Editing an antibody Fv against PhnG

The target is the phosphonate C-P lyase system protein PhnG from Halobacteria.

Target sequence: MVDPHDRSDRFELIATCEAATLARFANEVLADDPPLSVRQEPRPQLLMQRVEEPVERRPFNLGEILVTPAEVDLAGERGFAMVPGKAERAALSGAIVDAAVAADHERTPAIVSALDDAAARQREQRQRAWAESKHTAVEFETMEDQQ

Starting heavy and light chains, each numbered sequentially: VH: QVQLQESGPGLVKPSETLSLTCTVSGGPINRAYILWGWIRQPPGKGLEWIGSIDSSGTTNYNPSLKSRVTISVDTSKNQFSLKMNSMTAADTAVYYCARFNFQLAENTDKFPFYYIQYWGQGTLVTVSS VL: QSALTQPPSVSGAPGQRVAISCTGSSANIGAGNYVHWYQQLPRTAPKLLIYGNSKRSSGVPDRFSGSQSGTSASLVITGLQPEDEADYFCQSLDDSLNAQVFGTGTKVTVL

This is the structural model for those sequences.
Amino acid sequence: MVDPHDRSDRFELIATCEAATLARFANEVLADDPPLSVRQEPRPQLLMQRVEEPVERRPFNLGEILVTPAEVDLAGERGFAMVPGKAERAALSGAIVDAAVAADHERTPAIVSALDDAAARQREQRQRAWAESKHTAVEFETMEDQQ
Amino acid sequence: QVQLQESGPGLVKPSETLSLTCTVSGGPINRAYILWGWIRQPPGKGLEWIGSIDSSGTTNYNPSLKSRVTISVDTSKNQFSLKMNSMTAADTAVYYCARFNFQLAENTDKFPFYYIQYWGQGTLVTVSS
Amino acid sequence: QSALTQPPSVSGAPGQRVAISCTGSSANIGAGNYVHWYQQLPRTAPKLLIYGNSKRSSGVPDRFSGSQSGTSASLVITGLQPEDEADYFCQSLDDSLNAQVFGTGTKVTVL
């Protein structure tokens, strides 16, 4: 079970949450005019993705992925986000949201609810995509088997 | 609560340099995603943005004024300032210092956007012999 | 030759609705840049009224509303009050100038 109060779980939820939702909550947090400093400016970069091969468990490189990290200090609380793609707005918004939840900001209940809702939408989308892909994959594998 | 107060001479002779200072109280001047800027208003007329400076010292100036404007920050005094060279009668105006607050875009990937949260009271500068 | 154009004046009786347009271009409002609005009461400094097209600043009554469409924005005052008599300015970023630009200003008169 994913818990938005747990920093590791929150990091993953923010990475997949809609940018508009993150920006809205970040603006609500910033409306109180809190001290903000930037420890890492949101700047797209490439990361090498390494995984283990599932049968022999040997590492190999899947390639580079584009991510946008950001890190802030919000009223003495550190916040960090890393969002796939070129996503400066979402990364900065996410870092502010992360710091706000860590600091138990008054908006935290609404933020947690929104992160939970986003996770539920992602879960439903994956289930629907898997069902469509499963049907397509069976047809594809059947064609390849005939070869 | 942040407060801004302009100070400087109210009278400047033609061709001379205007020098204004804005003193910031209620918060430090060295903050991320905050701009400190100057706006002027000739009597009975509209508002004109002069320029701004961020915490790193990066400036942005109105292109029509850029050749004669310098904005600077002094973090030790919690102040920022405006110098404007070669003053003429057309530069007679109320000068405001201002703090621009950052806004994240909720419906586009574009940023940064800034609005003016705090204005100084304004100081009239008259350019006359 | 302002980048943002407003009507010079509008008027209404107490309780009426007035609207103030802010007409820009593809270089500013039409580029997706936010519009902010300021109220300037007589002989005072401007004060933030609306930011981000439609968000009211703290303490601003809900009879003030803002909107944006295309290259233009609008400030609407419903239930007009005598204390609303002021000058109103819009502001946005102009991408071609890389500059903050203000509208020409609108004087609201309460009859």
């Amino acid at each position: 079970m994913v818990d938005p109060h747990d920093r590791s779980d929150r990091f993953e939820l923010i990475a997949t949450c809609e940018a508009a939702t993150l920006a809205r909550f970040a603006n609500e947090v910033l409306a109180d005019d809190p001290p903000l400093s930037v420890r890492q400016e949101p700047r797209p970069q490439l990361l090498m993705q390494r995984v283990e091969e599932p049968v022999e468990r040997r590492p190999f490189n899947l390639g580079e992925i584009l991510v946008t990290p950001a890190e802030v200090d919000l009223a003495g609380e550190r916040g960090f986000a890393m969002v796939p793609g070129k996503a400066e707005r979402a990364a900065l918004s996410g870092a502010i949201v992360d710091a706000a939840v860590a600091a138990d900001h008054e908006r935290t209940p609404a933020i947690v609810s929104a992160l939970d809702d986003a996770a539920a939408r992602q879960r439903e989308q994956r289930q629907r995509a898997w069902a469509e892909s499963k049907h397509t994959a069976v047809e594809f594998e059947t064609m390849e088997d005939q070869q | 609560q942040v407060q801004l107060q302009e100070s400087g001479p109210g009278l400047v002779k033609p061709s001379e340099t205007l020098s204004l200072t804005c003193t910031v109280s209620g918060g430090p001047i060295n903050r991320a995603y905050i701009l400190w800027g100057w706006i002027r208003q000739p009597p009975g007329k509209g508002l004109e943005w002069i320029g701004s400076i961020d915490s790193s010292g990066t400036t942005n100036y109105n292109p029509s004024l850029k050749s004669r404007v310098t904005i600077s920050v002094d973090t030790s005094k919690n102040q920022f300032s405006l110098k404007m060279n070669s003053m003429t009668a057309a530069d007679t105006a109320v000068y405001y210092c201002a703090r621009f607050n950052f806004q994240l875009a909720e419906n586009t990937d574009k940023f940064p956007f800034y609005y003016i949260q705090y204005w100084g009271q304004g100081t009239l500068v008259t350019v006359s012999s | 030759q302002s980048a943002l154009t407003q009507p010079p004046s509008v008027s209404g009786a107490p309780g009426q609705r007035v609207a103030i347009s802010c007409t820009g271009s593809s270089a500013n409002i039409g580029a997706g840049n936010y519009v902010h609005w300021y109220q300037q009461l007589p002989r005072t400094a401007p004060k933030l009224l609306i930011y981000g097209n439609s968000k009211r600043s703290s303490g601003v009554p809900d009879r003030f509303s803002g909107s944006q469409s295309g290259t233009s924005a609008s400030l609407v005052i419903t239930g007009l009050q005598p204390e609303d008599e002021a000058d109103y300015f819009c502001q946005s970023l102009d991408d071609s100038l890389n500059a903050q630009v203000f509208g020409t200003g609108t004087k609201v008169t309460v009859l």

All structures and binding outcomes here are computed predictions, and none has been measured.

The first candidate alters the binder by heavy Y33W, L104R and D109N. Its predicted grip on the target is greatly loosened. In the parent sequence, heavy Tyr33 packs against target Leu36, Val38 and Leu92 and hydrogen-bonds to Glu41, heavy Leu104 rests on target Leu92 and Ser93, and heavy Asp109 pairs with target Arg89. The candidate has no reliable pose, so added bulk and altered charge are only suspects.

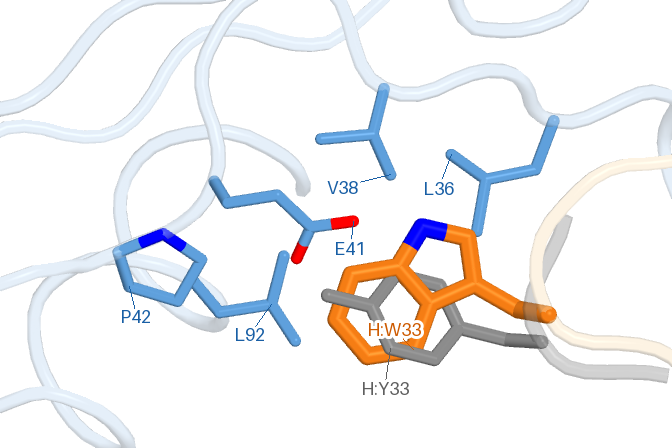
Heavy Y33W laid onto the parent pose near target Leu36, Val38, Glu41 and Leu92, with the old side chain gray, the new one orange and target residues blue. Here and below, any dashes link polar atoms that lie close in one sampled model; the text counts only contacts that most of the models share.

By the model's reckoning, the candidate with heavy A32E and F111L and light K55D is a weaker binder than the parent sequence. Heavy Ala32 makes a backbone-to-backbone hydrogen bond with target Leu36. Glutamate trades this for a bond to the Val38 backbone and sits near target Glu41, where like charges may repel. Heavy Leu111 only grazes the target, and light Asp55 makes no lasting contact.

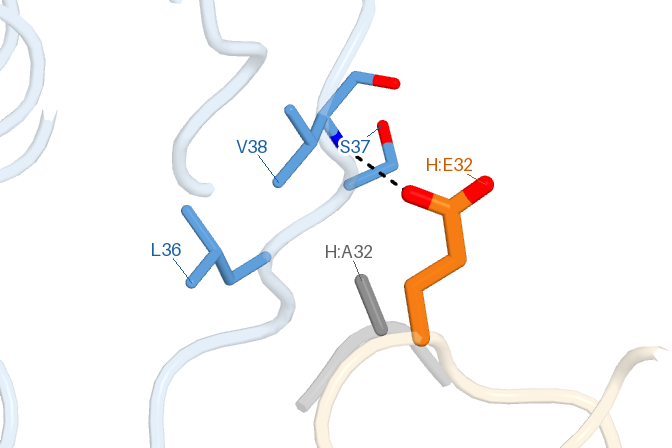
Heavy A32E beside target Leu36, Ser37 and Val38.

If heavy Y33W, F111L and Y118N go ahead, the parent sequence is expected to remain much the better binder. No dependable placement emerges. Both candidates carrying heavy Trp33 have now lost their pose, hinting that its larger ring fits the tyrosine site poorly, though it is never tested alone.

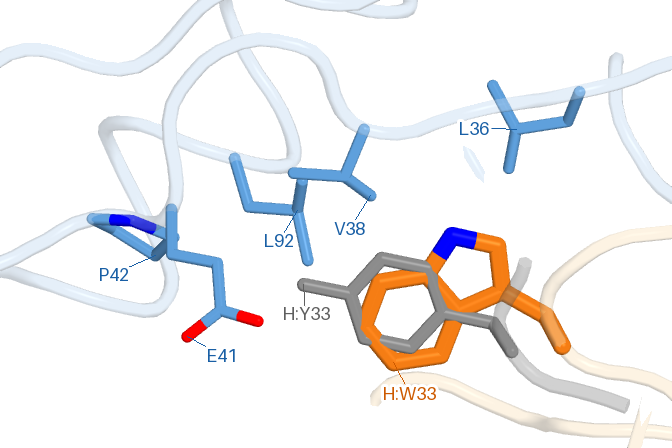
Heavy Y33W with target Leu36, Val38, Glu41, Pro42 and Leu92.

The next candidate carries heavy S56R, L104I and F113Y. The computed verdict is stabilizing for binding. In CDR-H3, Ile104 keeps leucine's backbone hydrogen bond to target Asn27 and extends its packing from Leu92 and Ser93 to Ala23 and Arg89. Neighbouring heavy Gln103 gains packing and a hydrogen bond with target Asn27. Heavy Arg56 only brushes target Glu41 and heavy Tyr113 has no steady contact, so a better fit of the branched isoleucine is the likeliest explanation. This candidate becomes the parent sequence.

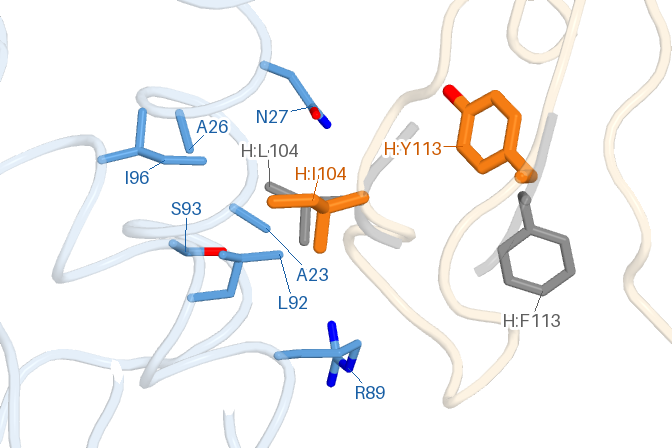
Heavy L104I and F113Y, with target residues including Ala23, Asn27, Arg89, Leu92 and Ser93.

Heavy T58S, F111S and Q117S on the target: a probable improvement in predicted binding. None of the three serines holds a contact. Heavy Phe111's packing on target Arg89 and Leu92 disappears, as do heavy Phe102's packing on target Leu30 and Leu36 and heavy Thr108's backbone bond to target Arg89. The contacts do not explain the gain, but they show that the ring at 111 is dispensable. All three edits carry forward.

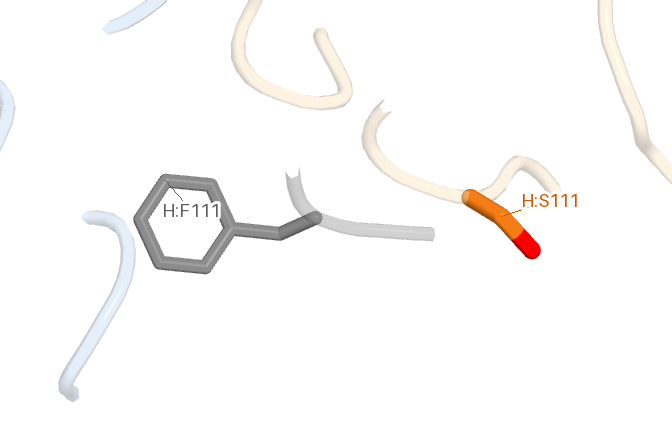
Heavy F111S, with the old binder laid onto the new pose and no target residue near enough to draw.

The binder is next altered by heavy R31H, F102D and T108I. Its modelled grip is sharply weakened, and its position becomes uncertain. In the parent sequence, Arg31 of CDR-H1 forms a salt bridge with target Asp33 and hydrogen-bonds to the Pro34 backbone. Histidine, shorter and mostly neutral, probably cannot do both, while heavy Asp102 would put a charge near target Leu30 and Leu92.

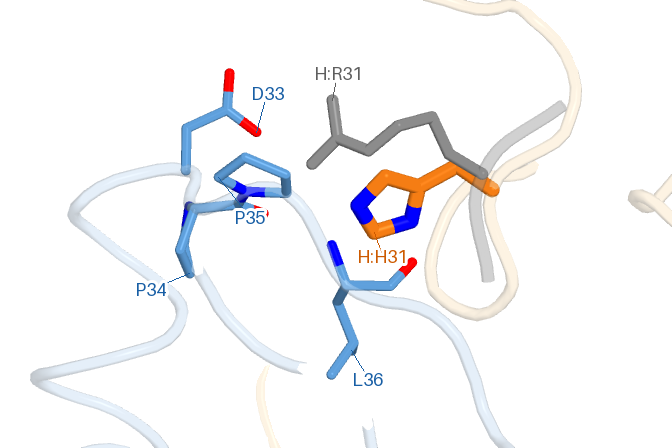
Heavy R31H laid onto the parent pose beside target Asp33, Pro34, Pro35 and Leu36.

The model rates the candidate with heavy Q103H and I104W and light K55Q a far weaker binder than the parent sequence. It yields no trustworthy pose. The heavy edits replace two residues that hydrogen-bond to target Asn27, and tryptophan may be too large for the space isoleucine fills.

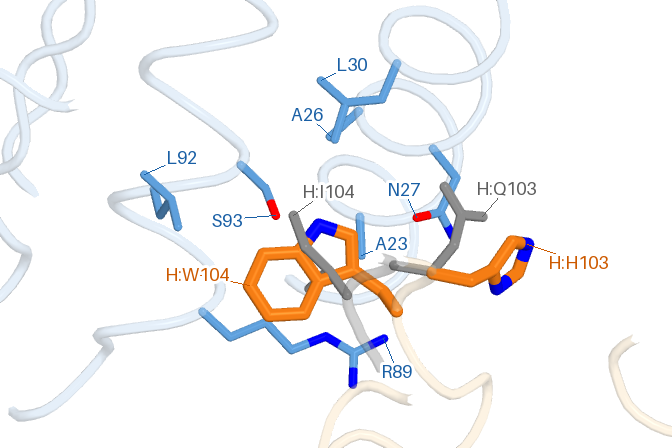
Heavy I104W and Q103H near target Ala23, Asn27, Leu30, Arg89 and Leu92.

With heavy N101K, Q103R and I104L, the parent sequence is predicted to stay well ahead. Heavy Lys101 gains a salt bridge with target Asp33 and bonds to the Leu30 and Ala31 backbones. However, heavy Arg103 lacks glutamine's bond to target Asn27, and heavy Leu104 gives up target Arg89 and Leu92. The new charge pair apparently cannot offset a poorer seating of CDR-H3.

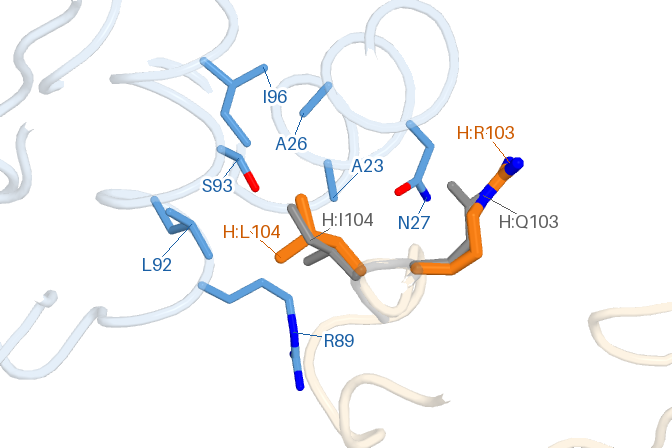
Heavy I104L and Q103R with target Ala23, Asn27, Arg89, Leu92 and Ser93.

Another candidate combines heavy R31E, N101K and Y118R. The computed verdict is strongly destabilizing for binding. Heavy Glu31 rests on target Pro35 and Leu36, without arginine's salt bridge or hydrogen bond. Heavy Lys101 and Arg118 both pair with target Asp33, yet heavy Ile104 slips off target Leu92 and Ser93. Where a positive charge sits seems to matter more than how many surround the aspartate.

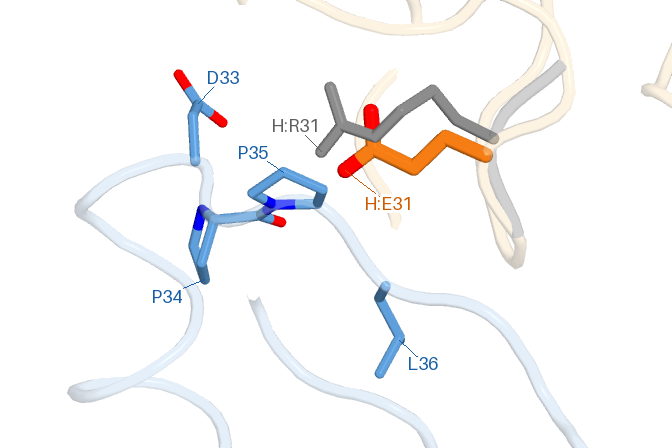
Heavy R31E beside target Asp33, Pro34, Pro35 and Leu36.

Heavy R99Q and A105I with light Y51G on the target: a probable large impairment of modelled binding. The model cannot place this candidate with confidence. Glutamine cannot reproduce heavy Arg99's salt bridge with target Asp33, and isoleucine might crowd the spot where the heavy Ala105 backbone bonds to target Arg89. The framework residue light Tyr51 has only a glancing contact to lose.

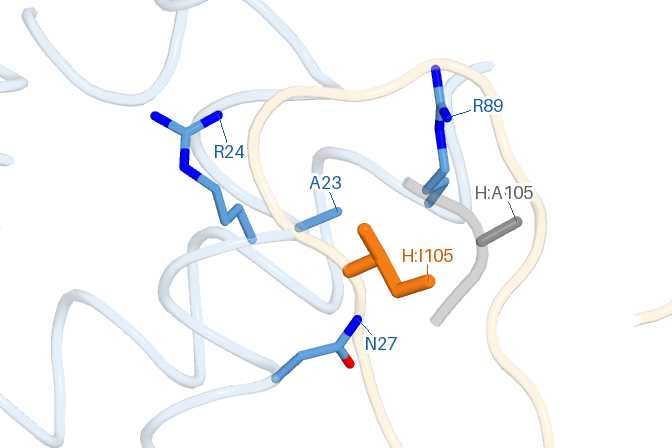
Heavy A105I laid onto the parent pose near target Ala23, Arg24, Asn27 and Arg89.

Heavy A32W, R99Y and Q103H alter the binder next. Its predicted hold is much looser, with no credible pose. The charge at heavy 99 is again removed, and a bulky ring at heavy 32 could obstruct the close backbone approach to target Leu36. Their separate effects are unknown.

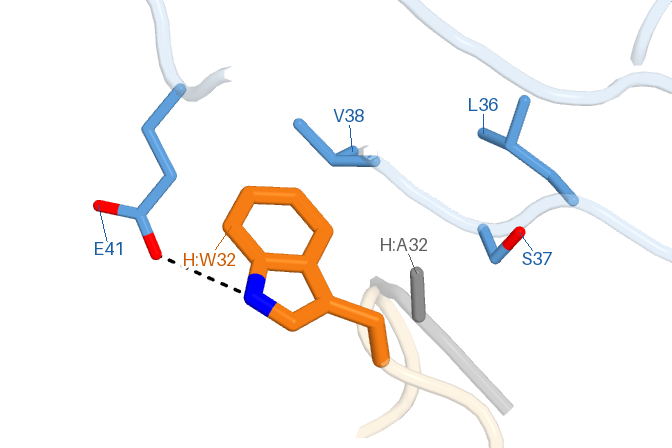
Heavy A32W with target Leu36, Ser37, Val38 and Glu41.

By the model's estimate, the candidate with heavy Y33R, Q103K and I104V binds far more weakly than the parent sequence. Heavy Arg33 forms a salt bridge with target Glu41 and touches Leu36, but loses tyrosine's packing on Val38 and Leu92. Heavy Lys103 preserves the contacts with target Asn27, while the smaller heavy Val104 no longer reaches target Leu92 or Ser93. Reduced nonpolar packing is a plausible cause.

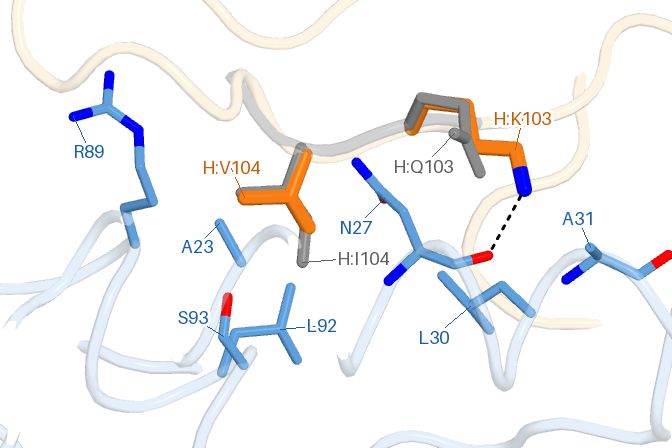
Heavy I104V and Q103K near target Ala23, Asn27, Arg89, Leu92 and Ser93.

If heavy A105P, T108N and P112L go ahead, the parent sequence is predicted to be outperformed. Heavy Pro105 keeps alanine's backbone bond to target Arg89 and adds packing against it. Heavy Asn108 restores a backbone bond to that arginine, and heavy Asp109 regains its salt bridge there. Heavy Phe102 packs on target Leu30 again, while heavy Leu112 only skims target Leu92. Proline may stiffen the loop in a helpful shape, although no edit is isolated. This candidate is the new parent sequence.

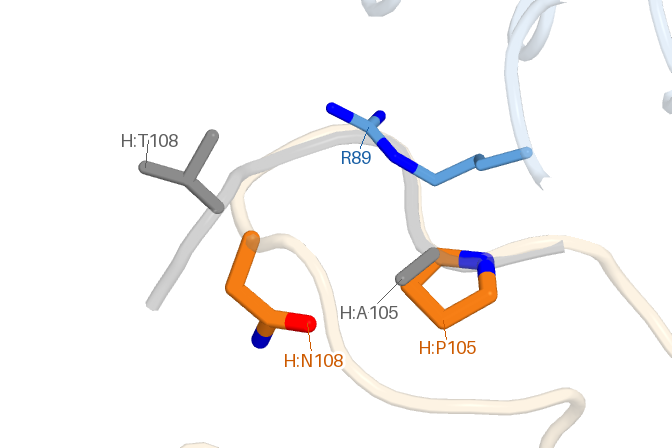
Heavy A105P and T108N with target Arg89.

The following candidate has heavy A32F, Y33D and I104T. The computed verdict is heavily destabilizing for binding. Heavy Phe32 loses the backbone bond to target Leu36, and heavy Asp33 abandons target Val38, Glu41 and Leu92 while lying near the like-charged target Asp33. Heavy Thr104 adds hydrogen bonds to target Asn27 and Ser93 but packs only on Leu92. Polar gains seem a poor exchange for the lost fit.

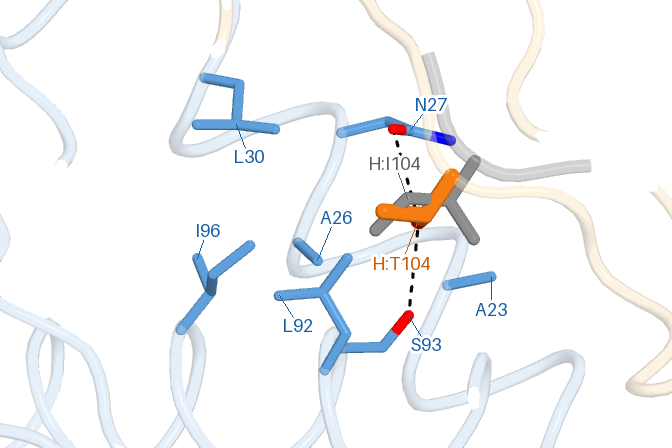
Heavy I104T among target Ala23, Asn27, Leu30, Leu92 and Ser93.

Heavy R31V, R99I and D109G on the target: a likely severe impairment of predicted binding. Both heavy arginines lose their salt bridges to target Asp33, and heavy Gly109 cannot pair with target Arg89. A new hydrogen bond from heavy Asn101 to target Asp33 appears to be little compensation.

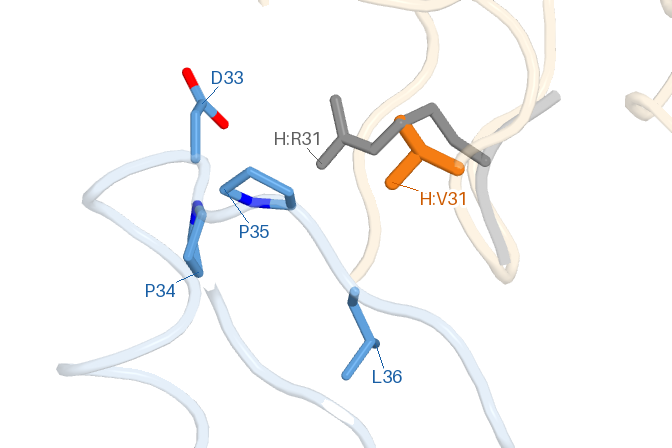
Heavy R31V beside target Asp33, Pro34, Pro35 and Leu36.

The binder is altered by heavy I104V and L112R and light Y51W. Its computed grip slackens greatly. Heavy Arg112 pairs with target Glu41 and light Trp51 packs on target Asn27, but heavy Gln103 loses its contacts with that asparagine, perhaps displaced by the tryptophan. Heavy Val104 also drops isoleucine's packing on target Arg89, Leu92 and Ser93.

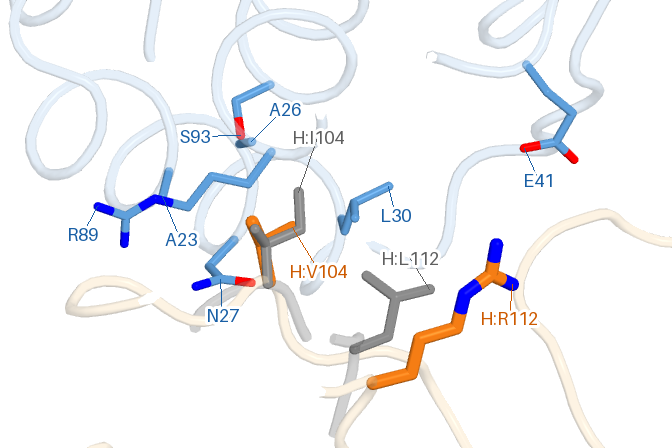
Heavy I104V and L112R with target Ala23, Asn27, Glu41, Arg89 and Ser93.

The model judges the candidate with heavy Y33F, I104V and N108S a weaker binder than the parent sequence. Heavy Phe33 keeps tyrosine's packing but lacks the hydroxyl that bonds to target Glu41. Heavy Val104 again misses target Leu92 and Ser93, while heavy Ser108 retains the backbone bond to target Arg89. The missing hydroxyl, the shorter side chain at 104, or both may be responsible.

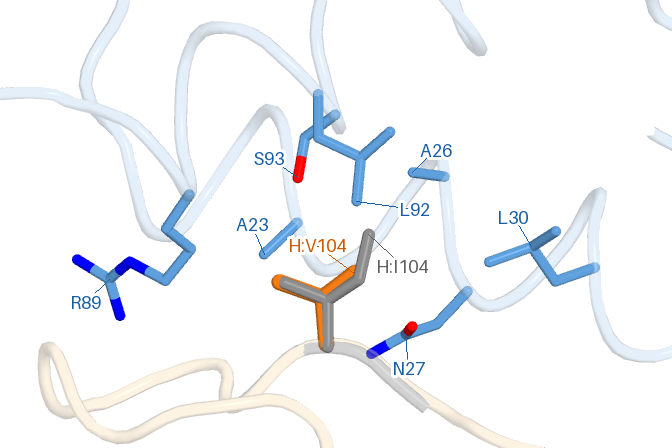
Heavy I104V near target Ala23, Asn27, Arg89, Leu92 and Ser93.

The best design overall carries heavy S56R, T58S, L104I, A105P, T108N, F111S, P112L, F113Y and Q117S, with the light chain unchanged. It is predicted to bind far better than the start, through a confidently modelled interface.

Final sequences: VH: QVQLQESGPGLVKPSETLSLTCTVSGGPINRAYILWGWIRQPPGKGLEWIGSIDSRGSTNYNPSLKSRVTISVDTSKNQFSLKMNSMTAADTAVYYCARFNFQIPENNDKSLYYYISYWGQGTLVTVSS VL: QSALTQPPSVSGAPGQRVAISCTGSSANIGAGNYVHWYQQLPRTAPKLLIYGNSKRSSGVPDRFSGSQSGTSASLVITGLQPEDEADYFCQSLDDSLNAQVFGTGTKVTVL

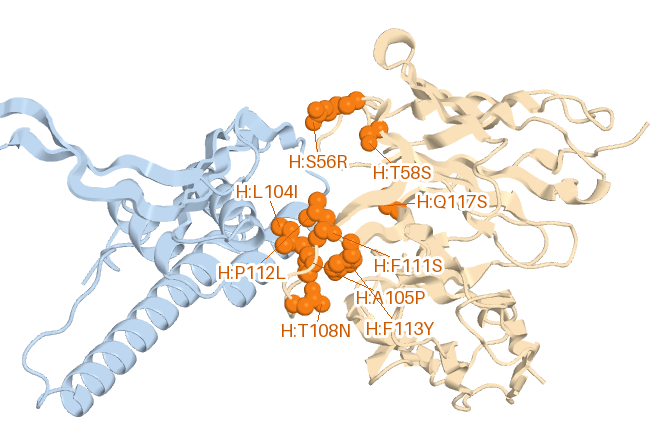
The whole final complex, with the target pale blue, the binder pale orange and side chains that differ from the start as orange spheres.

The predictions favor an interface carried by CDR-H1 and CDR-H3, though edits made in groups leave each position's role an inference. Along the target's loop and strand, they favor arginines at heavy 31 and 99 for target Asp33, a small alanine at heavy 32 whose backbone meets target Leu36, and tyrosine at heavy 33 to cover target Leu36, Val38 and Leu92 while bonding to Glu41.

Against the target's helices, they favor phenylalanine at heavy 102 on target Leu30 and Leu36, and glutamine at heavy 103 and glutamate at 106 to bond to target Asn27. Heavy 104 is best served by isoleucine, which spans target Ala23, Arg89, Leu92 and Ser93. Target Arg89 is best met by the backbones of heavy Pro105 and Asn108 and the charge of heavy Asp109.

The predictions argue against bulk or negative charge at heavy 32, tryptophan or charge at 33, smaller, polar or much larger residues at 104, and removing either arginine that pairs with target Asp33. They also discourage new salt bridges that come at the expense of existing packing and hydrogen bonds.